Designing a minibinder against an aminoglycoside nucleotidyltransferase

The target is an aminoglycoside nucleotidyltransferase from Paracoccaceae.

Target sequence: MRQTMSPEMPDRMAARICTALAQAGVTVWIDGGWGVDALLGRQTRPHGDLDLVVAATDLEPLLARLDEMGFAVIDSPDQRAWNFVLGDDAGHRIDLHVVVFGTGGDGIYGPPENGESYPAAAFAGRGDLAGQQVRCMTAEFQIANRRGYALRDVDLHDIRVLRDVFGI

Starting binder sequence: MLTPRERERKQLALKFKIALDLYDIAVRYGDGSGIQQEAARTHKRRAARIIRTARERGHTELADEVLAELRRRLQ

Computed backbone of the complex, before any changes:
């Protein structure tokens, strides 16, 4: 019997979210695990949430549309104004990342003095999420973003499938 | 235990705090560029809309509190 306490973001809900935002004229880029599977055009593993990147100027229409779908801000001591979680009553979770695009197209992430950004090239990814054409972070960025010694098993999985399909 | 009305009040407060913190980043720690100025204007408009929503829905104490905070930041 499957446990119902763990959060899960199924493909149909992720696609429904992306479709609703597109219909509202809100551009997002899928990051994280769903971003990987969107690049591949198929789901390769379960995902606990949907990671979305959005421009600061689109944050308000994004929040308004997702509120209509039942998504509310999850109160957490770890939240930051440029990175916070939305959740609905069914346990779906959206991990939202807010950027300010510089003139060169880099996505400045948080206070500019922190020096954190998404490189402009990372925003060029395109994918398919359960039949919905989506923007996502590129395969190169997804691999580069998973560098380090403390990678989870799902991170190693994601690197492997990206390398296998894209030859990188 | 939060009633639906108390939950709504908490959501408005959380969203206002996010808008105000993003505004603060844009005006206090940014480089003063047009991109950061546009971001600041966007967050200010969102904060103002949250205040109006709070008042329209009868969260008068919240609306007064967050209006006072916004005015302090805009000096």
């Amino acid at each position: 019997m499957r446990q119902t306490m763990s959060p899960e973001m199924p493909d149909r809900m992720a696609a429904r979210i992306c479709t609703a935002l597109a219909q509202a004229g809100v551009t997002v880029w899928i990051d994280g695990g769903w971003g990987v599977d969107a690049l591949l055009g198929r789901q390769t593993r379960p995902h606990g949430d949907l990671d979305l990147v959005v421009a600061a100027t689109d944050l308000e229409p994004l929040l308004a549309r997702l509120d209509e779908m039942g998504f509310a801000v999850i109160d957490s001591p770890d939240q930051r104004a440029w990175n916070f979680v939305l959740g609905d009553d069914a346990g779906h979770r959206i991990d939202l990342h807010v950027v300010v695009f510089g003139t060169g197209g880099d996505g400045i992430y948080g206070p500019p003095e922190n020096g954190e950004s998404y490189p402009a090239a990372a925003f060029a990814g395109r994918g398919d999420l359960a039949g919905q054409q989506v923007r996502c972070m590129t395969a190169e960025f997804q691999i580069a973003n998973r560098r380090g010694y403390a990678l989870r098993d799902v991170d190693l999985h994601d690197i492997r499938v990206l390398r296998d399909v894209f030859g990188i | 235990m939060l009633t639906p009305r108390e939950r709504e009040r908490k959501q408005l407060a959380l969203k206002f705090k996010i808008a105000l913190d993003l505004y603060d980043i844009a005006v206090r720690y940014g480089d003063g560029s047009g991109i950061q100025q546009e971001a600041a204007r966007t967050h200010k408009r969102r904060a103002a809309r949250i205040i109006r929503t709070a008042r329209e829905r009868g969260h008068t104490e919240l609306a007064d509190e967050v209006l006072a905070e916004l005015r302090r930041r805009l000096q």

All structures and outcomes here are computed, and no statement about binding rests on an experiment.

1. What does p.Leu22Phe do in the binder's first helix? The modelled interaction gets far weaker, so the starting sequence remains the working design, the best so far and the basis for each trial. Leu22 lies against the target's Ala81 and Trp82, whereas the phenylalanine variant cannot be placed reliably on the target. A rigid aromatic ring may be too bulky for a spot that accommodates leucine.

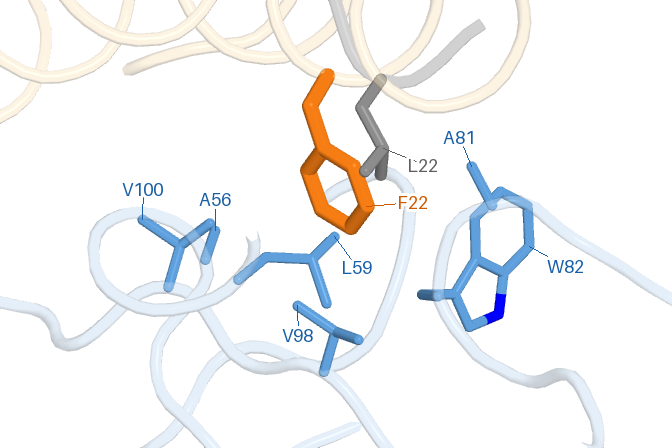
The replacement p.Leu22Phe near the target's Ala81, Trp82 and Val98, with the old side chain gray, the new one orange and target residues blue. In every panel, a dashed line is a polar contact in that particular model; the text goes by what most predictions agree on, which may be fewer bonds.

2. How does p.Gln11Leu, earlier in the same helix, fare? It ranks much lower and is dropped. Gln11 rests on the target's Ala72 and Val73 and forms a hydrogen bond to the Val73 backbone. Leucine's side chain cannot make that bond, which may be why the prediction finds no dependable binding arrangement.

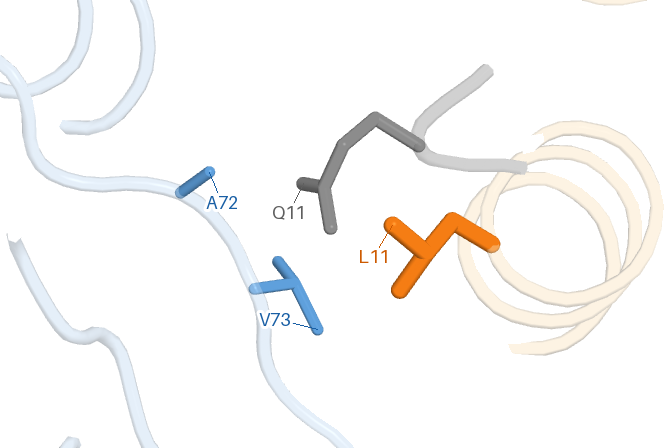
Close-up of p.Gln11Leu with the target's Ala72 and Val73.

3. What follows from reversing a charge in the first helix with p.Lys15Asp? The variant is predicted to bind far more weakly and is set aside. Lys15 forms a salt bridge with the target's Asp67 and leans on Val73. With aspartate, the binder's position becomes uncertain. Placing one negative charge near another plausibly turns an attraction into a repulsion.

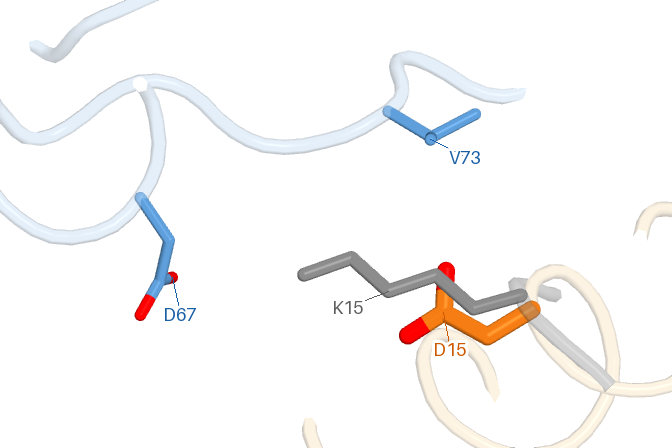
The target's Asp67 and Val73 beside p.Lys15Asp.

4. What about p.Arg49His in the second helix? The ranking is about the same, and the working design keeps its arginine. Arg49 lies against the target's Glu60 and forms a salt bridge with it, while the shorter, mostly neutral histidine only grazes that residue. The bridge appears to contribute little.

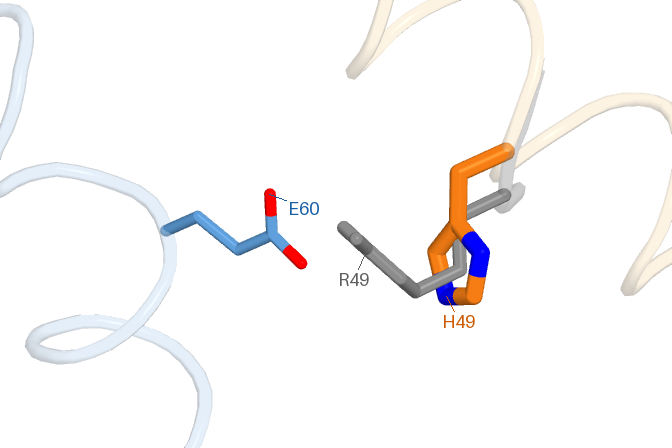
Close-up of p.Arg49His with the target's Glu60.

5. How do p.Gln11Lys and p.Arg46Ala, one in each helix, perform together? The pair comes out far behind in the prediction, and neither is kept. Lys11 still touches the target's Ala72 but loses both the packing and the hydrogen bond that glutamine has with Val73. Ala46, like the arginine before it, touches the target's Glu60. Elsewhere, the binder's Lys15, Ile18 and Ile25 lose contact with Val73, Ala81 and Pro111 respectively. The first helix seems to loosen, but the cost cannot be assigned to either replacement alone.

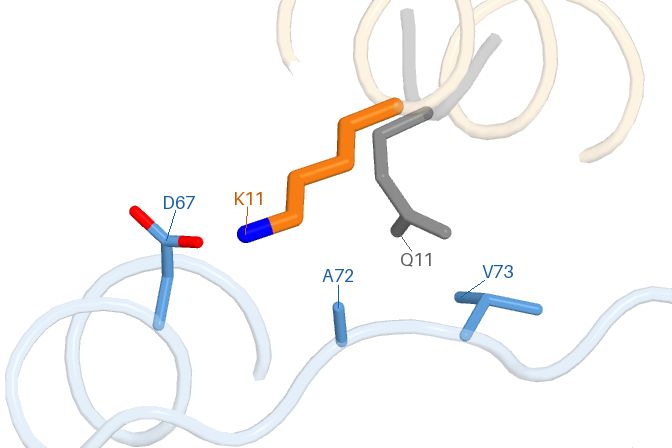
The replacement p.Gln11Lys with the target's Asp67, Ala72 and Val73.

6. What happens when p.Gln11Arg is combined with p.Thr42Ser? Predicted binding weakens greatly, and the working design stands. Gln11 has its hydrogen bond to the target's Val73, while Thr42, in the second helix, only brushes Ala56 and Thr57. The variant yields no trustworthy complex. Position 11 is the likelier cause, given its closer contacts, but this trial does not separate the two.

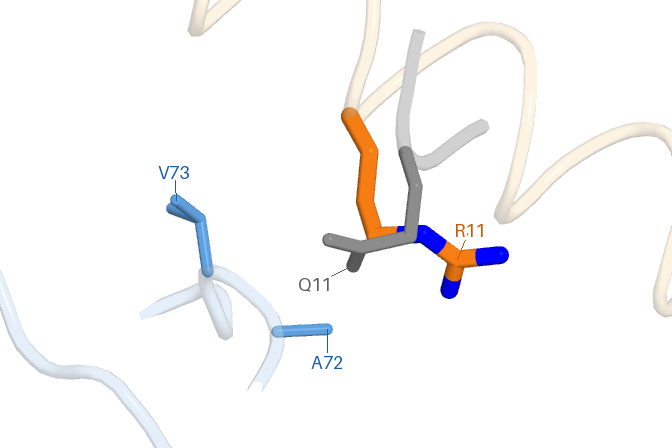
Close-up of p.Gln11Arg with the target's Ala72 and Val73.

7. Does p.Arg49Asn make a difference? It comes out level in the prediction and is not adopted. The small, neutral asparagine gives up the salt bridge and hardly reaches the target's Glu60. Together with the histidine result, this suggests that position 49 does not need a positive charge.

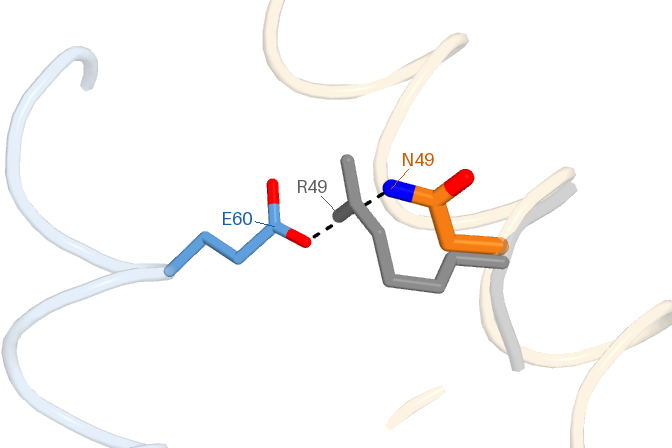
The target's Glu60 beside p.Arg49Asn.

8. What comes of removing one carbon from a first-helix side chain with p.Ile18Val? The modelled interaction becomes much weaker, so isoleucine stays. Ile18 sits on a nonpolar patch formed by the target's Val73, Ala81 and Phe84. With valine, no convincing placement emerges. At this stage, the design may depend on isoleucine's extra reach to stay seated.

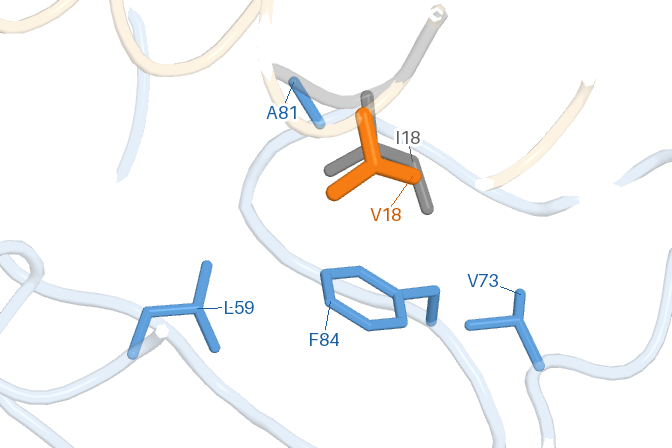
Close-up of p.Ile18Val with the target's Leu59, Val73, Ala81 and Phe84.

9. How does p.Ile25Asn, farther along that helix, compare? It ranks far lower and is discarded. Ile25 packs against the target's Trp82 and Pro111. In the variant the binder shifts, and Asn25 instead touches Arg80 and forms a hydrogen bond to the Ala81 backbone. That polar contact apparently cannot make up for leaving two nonpolar rings that suit isoleucine.

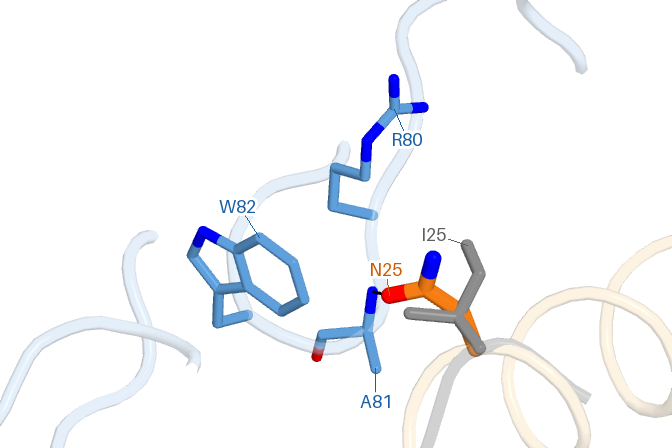
The replacement p.Ile25Asn with the target's Arg80, Ala81 and Trp82, the old binder superimposed on the new pose.

10. What is the effect of p.His43Leu in the second helix? The variant is predicted to bind more tightly and becomes the working design. His43 touches the target's Ala56, yet Leu43 has no consistent target contact, so the local contacts do not explain the gain. Elsewhere, the binder's Arg28 meets Pro112, and its Tyr29 gains packing on Val100 and a hydrogen bond to the Gly110 backbone, while Lys15 leaves Val73. Leucine favors helices and may help indirectly by changing how the binder sits.

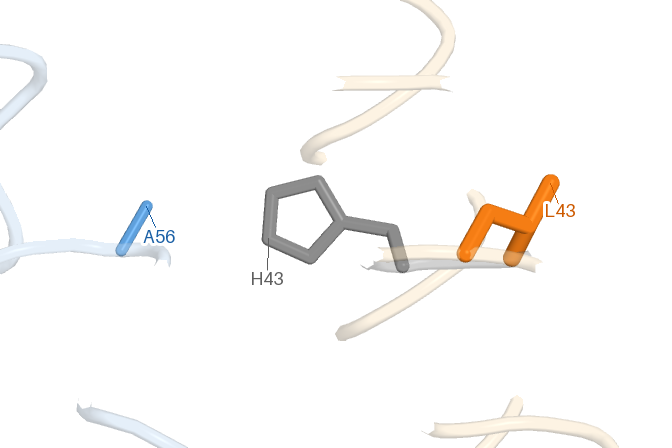
Close-up of p.His43Leu with the target's Ala56.

11. Where do p.Lys15His in the first helix and p.Gln36Thr in the second leave the design? Together they come out ahead in the prediction, and both are carried forward. By now Lys15 only skims the target's Leu63, Asp67 and Val73, whereas His15 settles against Leu63. Neither glutamine nor threonine at position 36 touches the target consistently. The binder's Ile25 gains contact with Gly110 and its Ala26 with Val100, while Tyr29 trades Val100, Pro112 and its Gly110 hydrogen bond for Gly102. The histidine ring may suit the nonpolar Leu63, but the credit belongs to the pair.

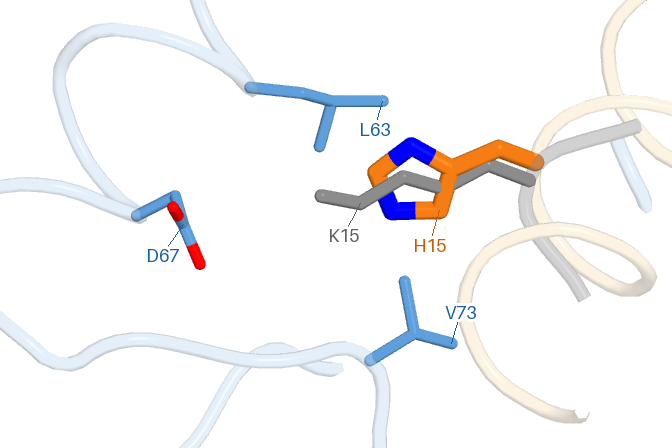
The replacement p.Lys15His with the target's Leu63, Asp67 and Val73.

12. What does p.Ile25His do on this background? The modelled interaction gets far weaker, and the replacement is dropped. Histidine keeps isoleucine's contacts with the target's Trp82 and Pro111 but loses Gly110. Although the binder's Tyr29 regains Pro112, its Ile18, Leu22 and Ala26 part from Ala81, Trp82 and Val100 respectively. As with asparagine, a more polar side chain of a different shape seems to fit poorly here.

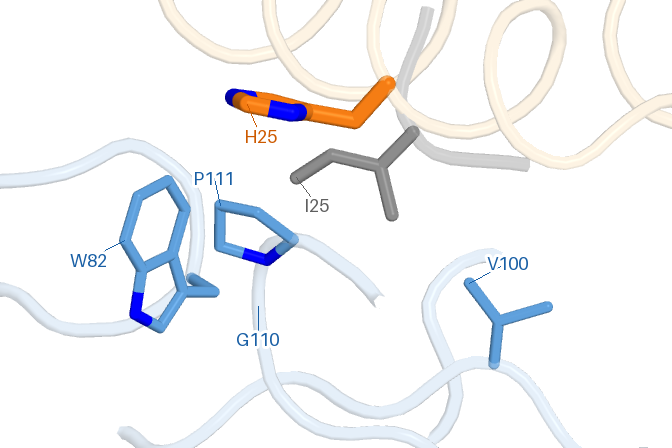
Close-up of p.Ile25His with the target's Trp82, Val100, Gly110 and Pro111.

13. How does the first helix respond to p.Asp21Tyr? The design falls far behind in the prediction, so aspartate is retained. Asp21 touches only the target's Ala81, while tyrosine also reaches Trp82 and Gly110 and forms a hydrogen bond to the Gly110 backbone. The binder shifts, however: its Leu14, Leu22 and Ile25 find new partners, but Lys10 loses packing on Asp75, His15 on Leu63 and Leu22 on Ala81. The large ring probably wins its own contacts at the expense of the overall fit.

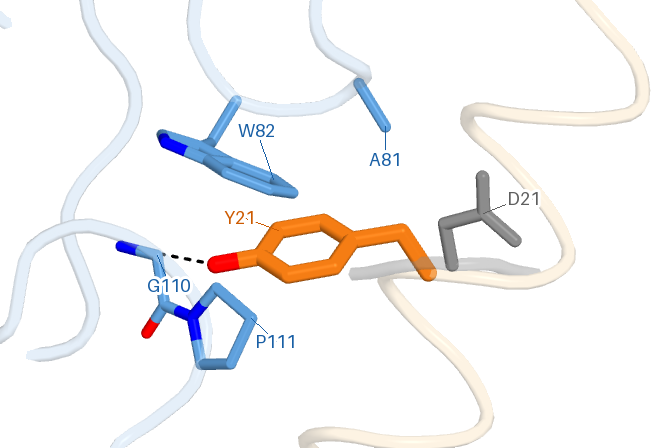
The target's Ala81, Trp82, Gly110 and Pro111 around p.Asp21Tyr.

14. What results from p.Arg46Phe in the second helix? The modelled interaction gets stronger, and Phe46 joins the working design. Arg46 lies against the target's Leu59 and Glu60 without forming a salt bridge. Phenylalanine keeps both contacts and adds Leu63, so an aromatic ring probably covers this leucine-bearing stretch of target helix better than a charged chain does. The binder's Tyr29 also moves from Gly102 to Pro111 and Pro112.

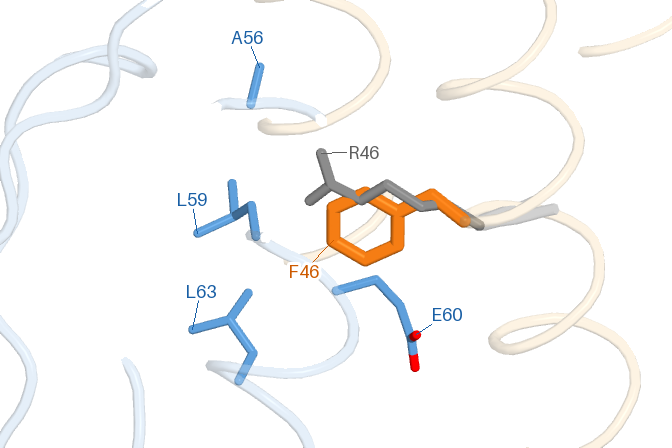
Close-up of p.Arg46Phe with the target's Ala56, Leu59, Glu60 and Leu63.

15. How does p.Ile18Val fare in the present working design? It ranks about the same, and isoleucine is kept. Valine holds on to the target's Ala81 and Phe84 but no longer reaches Val73. The binder's Leu14 also loses Asp75, and its Tyr29 exchanges Pro111 for Gly102. The same replacement is very costly in trial 8, which suggests that the changes adopted since then make the design less dependent on this one side chain.

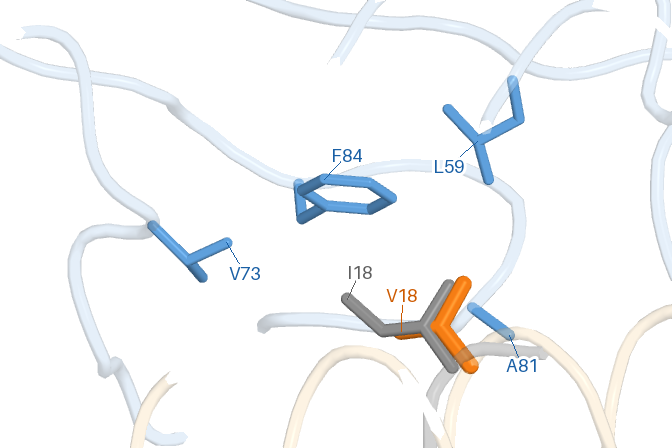
The replacement p.Ile18Val with the target's Leu59, Val73, Ala81 and Phe84.

16. What does p.Gln11Tyr bring? Predicted binding is essentially unchanged, so Gln11 stays. Tyrosine preserves the packing on the target's Ala72 and Val73 as well as the hydrogen bond to the Val73 backbone. Nearby, the binder's His15 moves from Leu63 to Val73, Ile18 leaves Val73, and Lys10 loses packing on Asp75. Keeping the hydrogen bond may be what distinguishes tyrosine from the earlier replacements here, although those are tested on a different background.

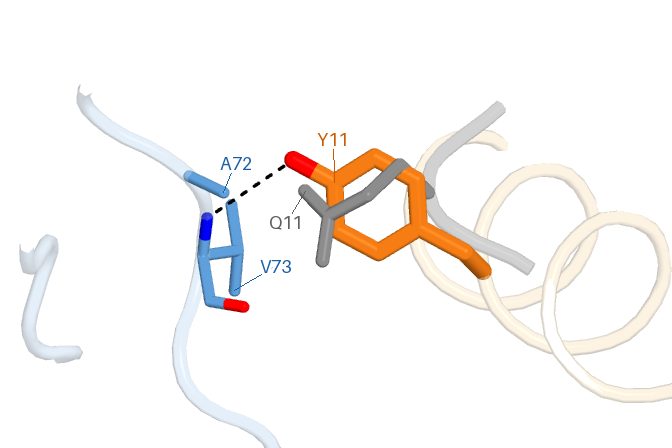
Close-up of p.Gln11Tyr with the target's Ala72 and Val73.

17. What happens with p.Ile35Trp near the beginning of the second helix? It ranks lower and is not kept. Ile35 touches the target's Phe101, Gly102 and Thr103 in the starting design but has no lasting contact in the working one. Tryptophan reaches Val100, so the contacts alone do not account for the decline. Its bulk may be awkward so close to the loop joining the binder's helices.

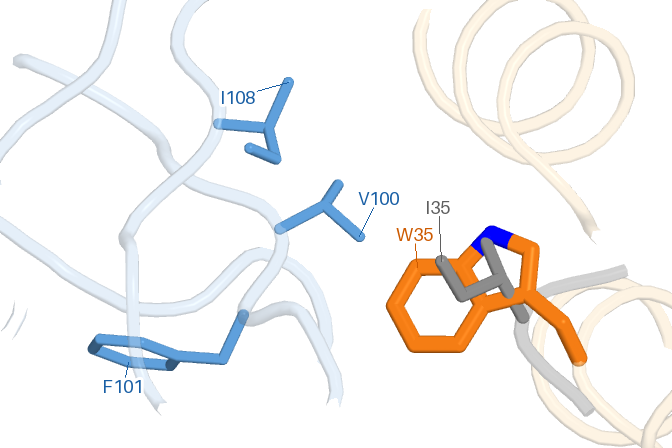
The target's Val100, Phe101 and Ile108 near p.Ile35Trp.

18. And what about p.Ile35Pro at the same position? The variant is predicted to bind more tightly and becomes the working design. Where isoleucine has no regular partner, proline rests on the target's Gly102. The binder's Asp31 gains a hydrogen bond to the Thr103 backbone, Tyr29 gains one to Glu113, and Thr36 meets Val100. In exchange, Arg28 loses Pro112 and a salt bridge with Glu113, and Tyr29 leaves Ile108. Proline often suits a helix's first turn, and its compact, rigid ring may help position the preceding loop.

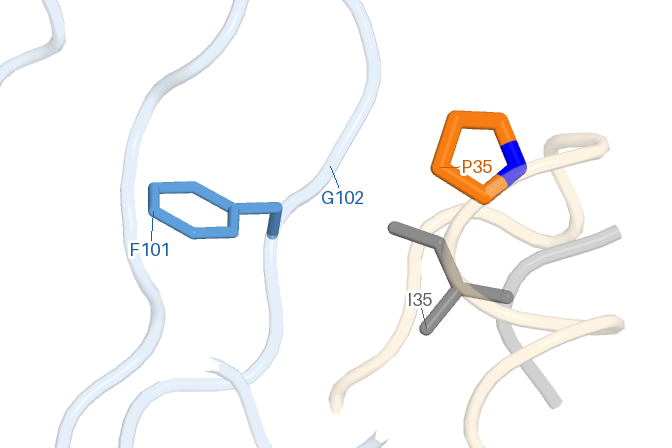
The replacement p.Ile35Pro with the target's Phe101 and Gly102, the old binder superimposed on the new pose.

The best design overall carries p.Lys15His, p.Ile35Pro, p.Gln36Thr, p.His43Leu and p.Arg46Phe. It ranks far higher than the starting binder, and its interface is predicted with confidence.

Final binder sequence: MLTPRERERKQLALHFKIALDLYDIAVRYGDGSGPTQEAARTLKRFAARIIRTARERGHTELADEVLAELRRRLQ

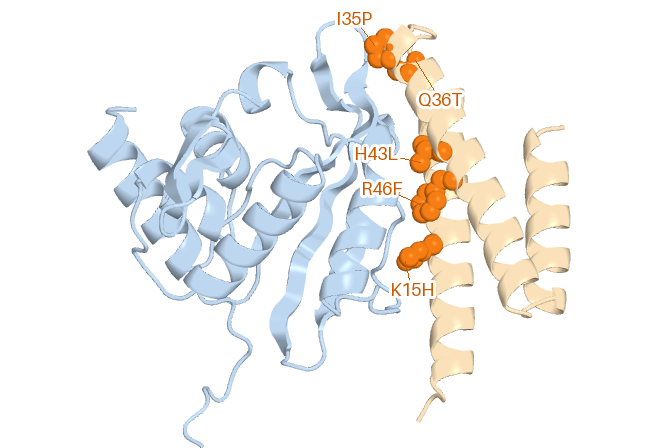
The whole final complex, with the target pale blue, the binder pale orange and side chains that differ from the start shown as orange spheres.

For this target, the predictions favor a first helix with medium-sized nonpolar side chains. In the final model, Leu14 and Ile18 cover the target's Val73, with Ile18 also reaching Ala81 and Phe84. Leu22 lies on Ala81, Trp82 and Val98, and Ile25 on Trp82, Gly110 and Pro111. Position 11 appears to need a side chain that can form a hydrogen bond to the Val73 backbone, as glutamine and tyrosine do. Lys10 pairs with the target's Asp75, and Tyr29 packs on Pro111 and Pro112 and bonds to Glu113, though neither is varied.

In the second helix, the predictions favor an aromatic ring at 46 against the target's Leu59 and Leu63, proline at 35 against Gly102, and leucine at 43, which ends up touching Ala56. His15 and Thr36 are supported only as a pair. The binder's connecting loop adds hydrogen bonds from Asp31 and Ser33 to the target's Thr103, while the salt bridge from Arg49 to Glu60 looks dispensable.

The predictions argue against bulky aromatics at 21, 22 and 35, polar side chains at 25, and a negative charge at 15 near the target's Asp67. Shortening Ile18 is tolerated only on the later background and brings no predicted gain. Extra contacts from one side chain seem worthwhile only when the rest of the binder stays well seated.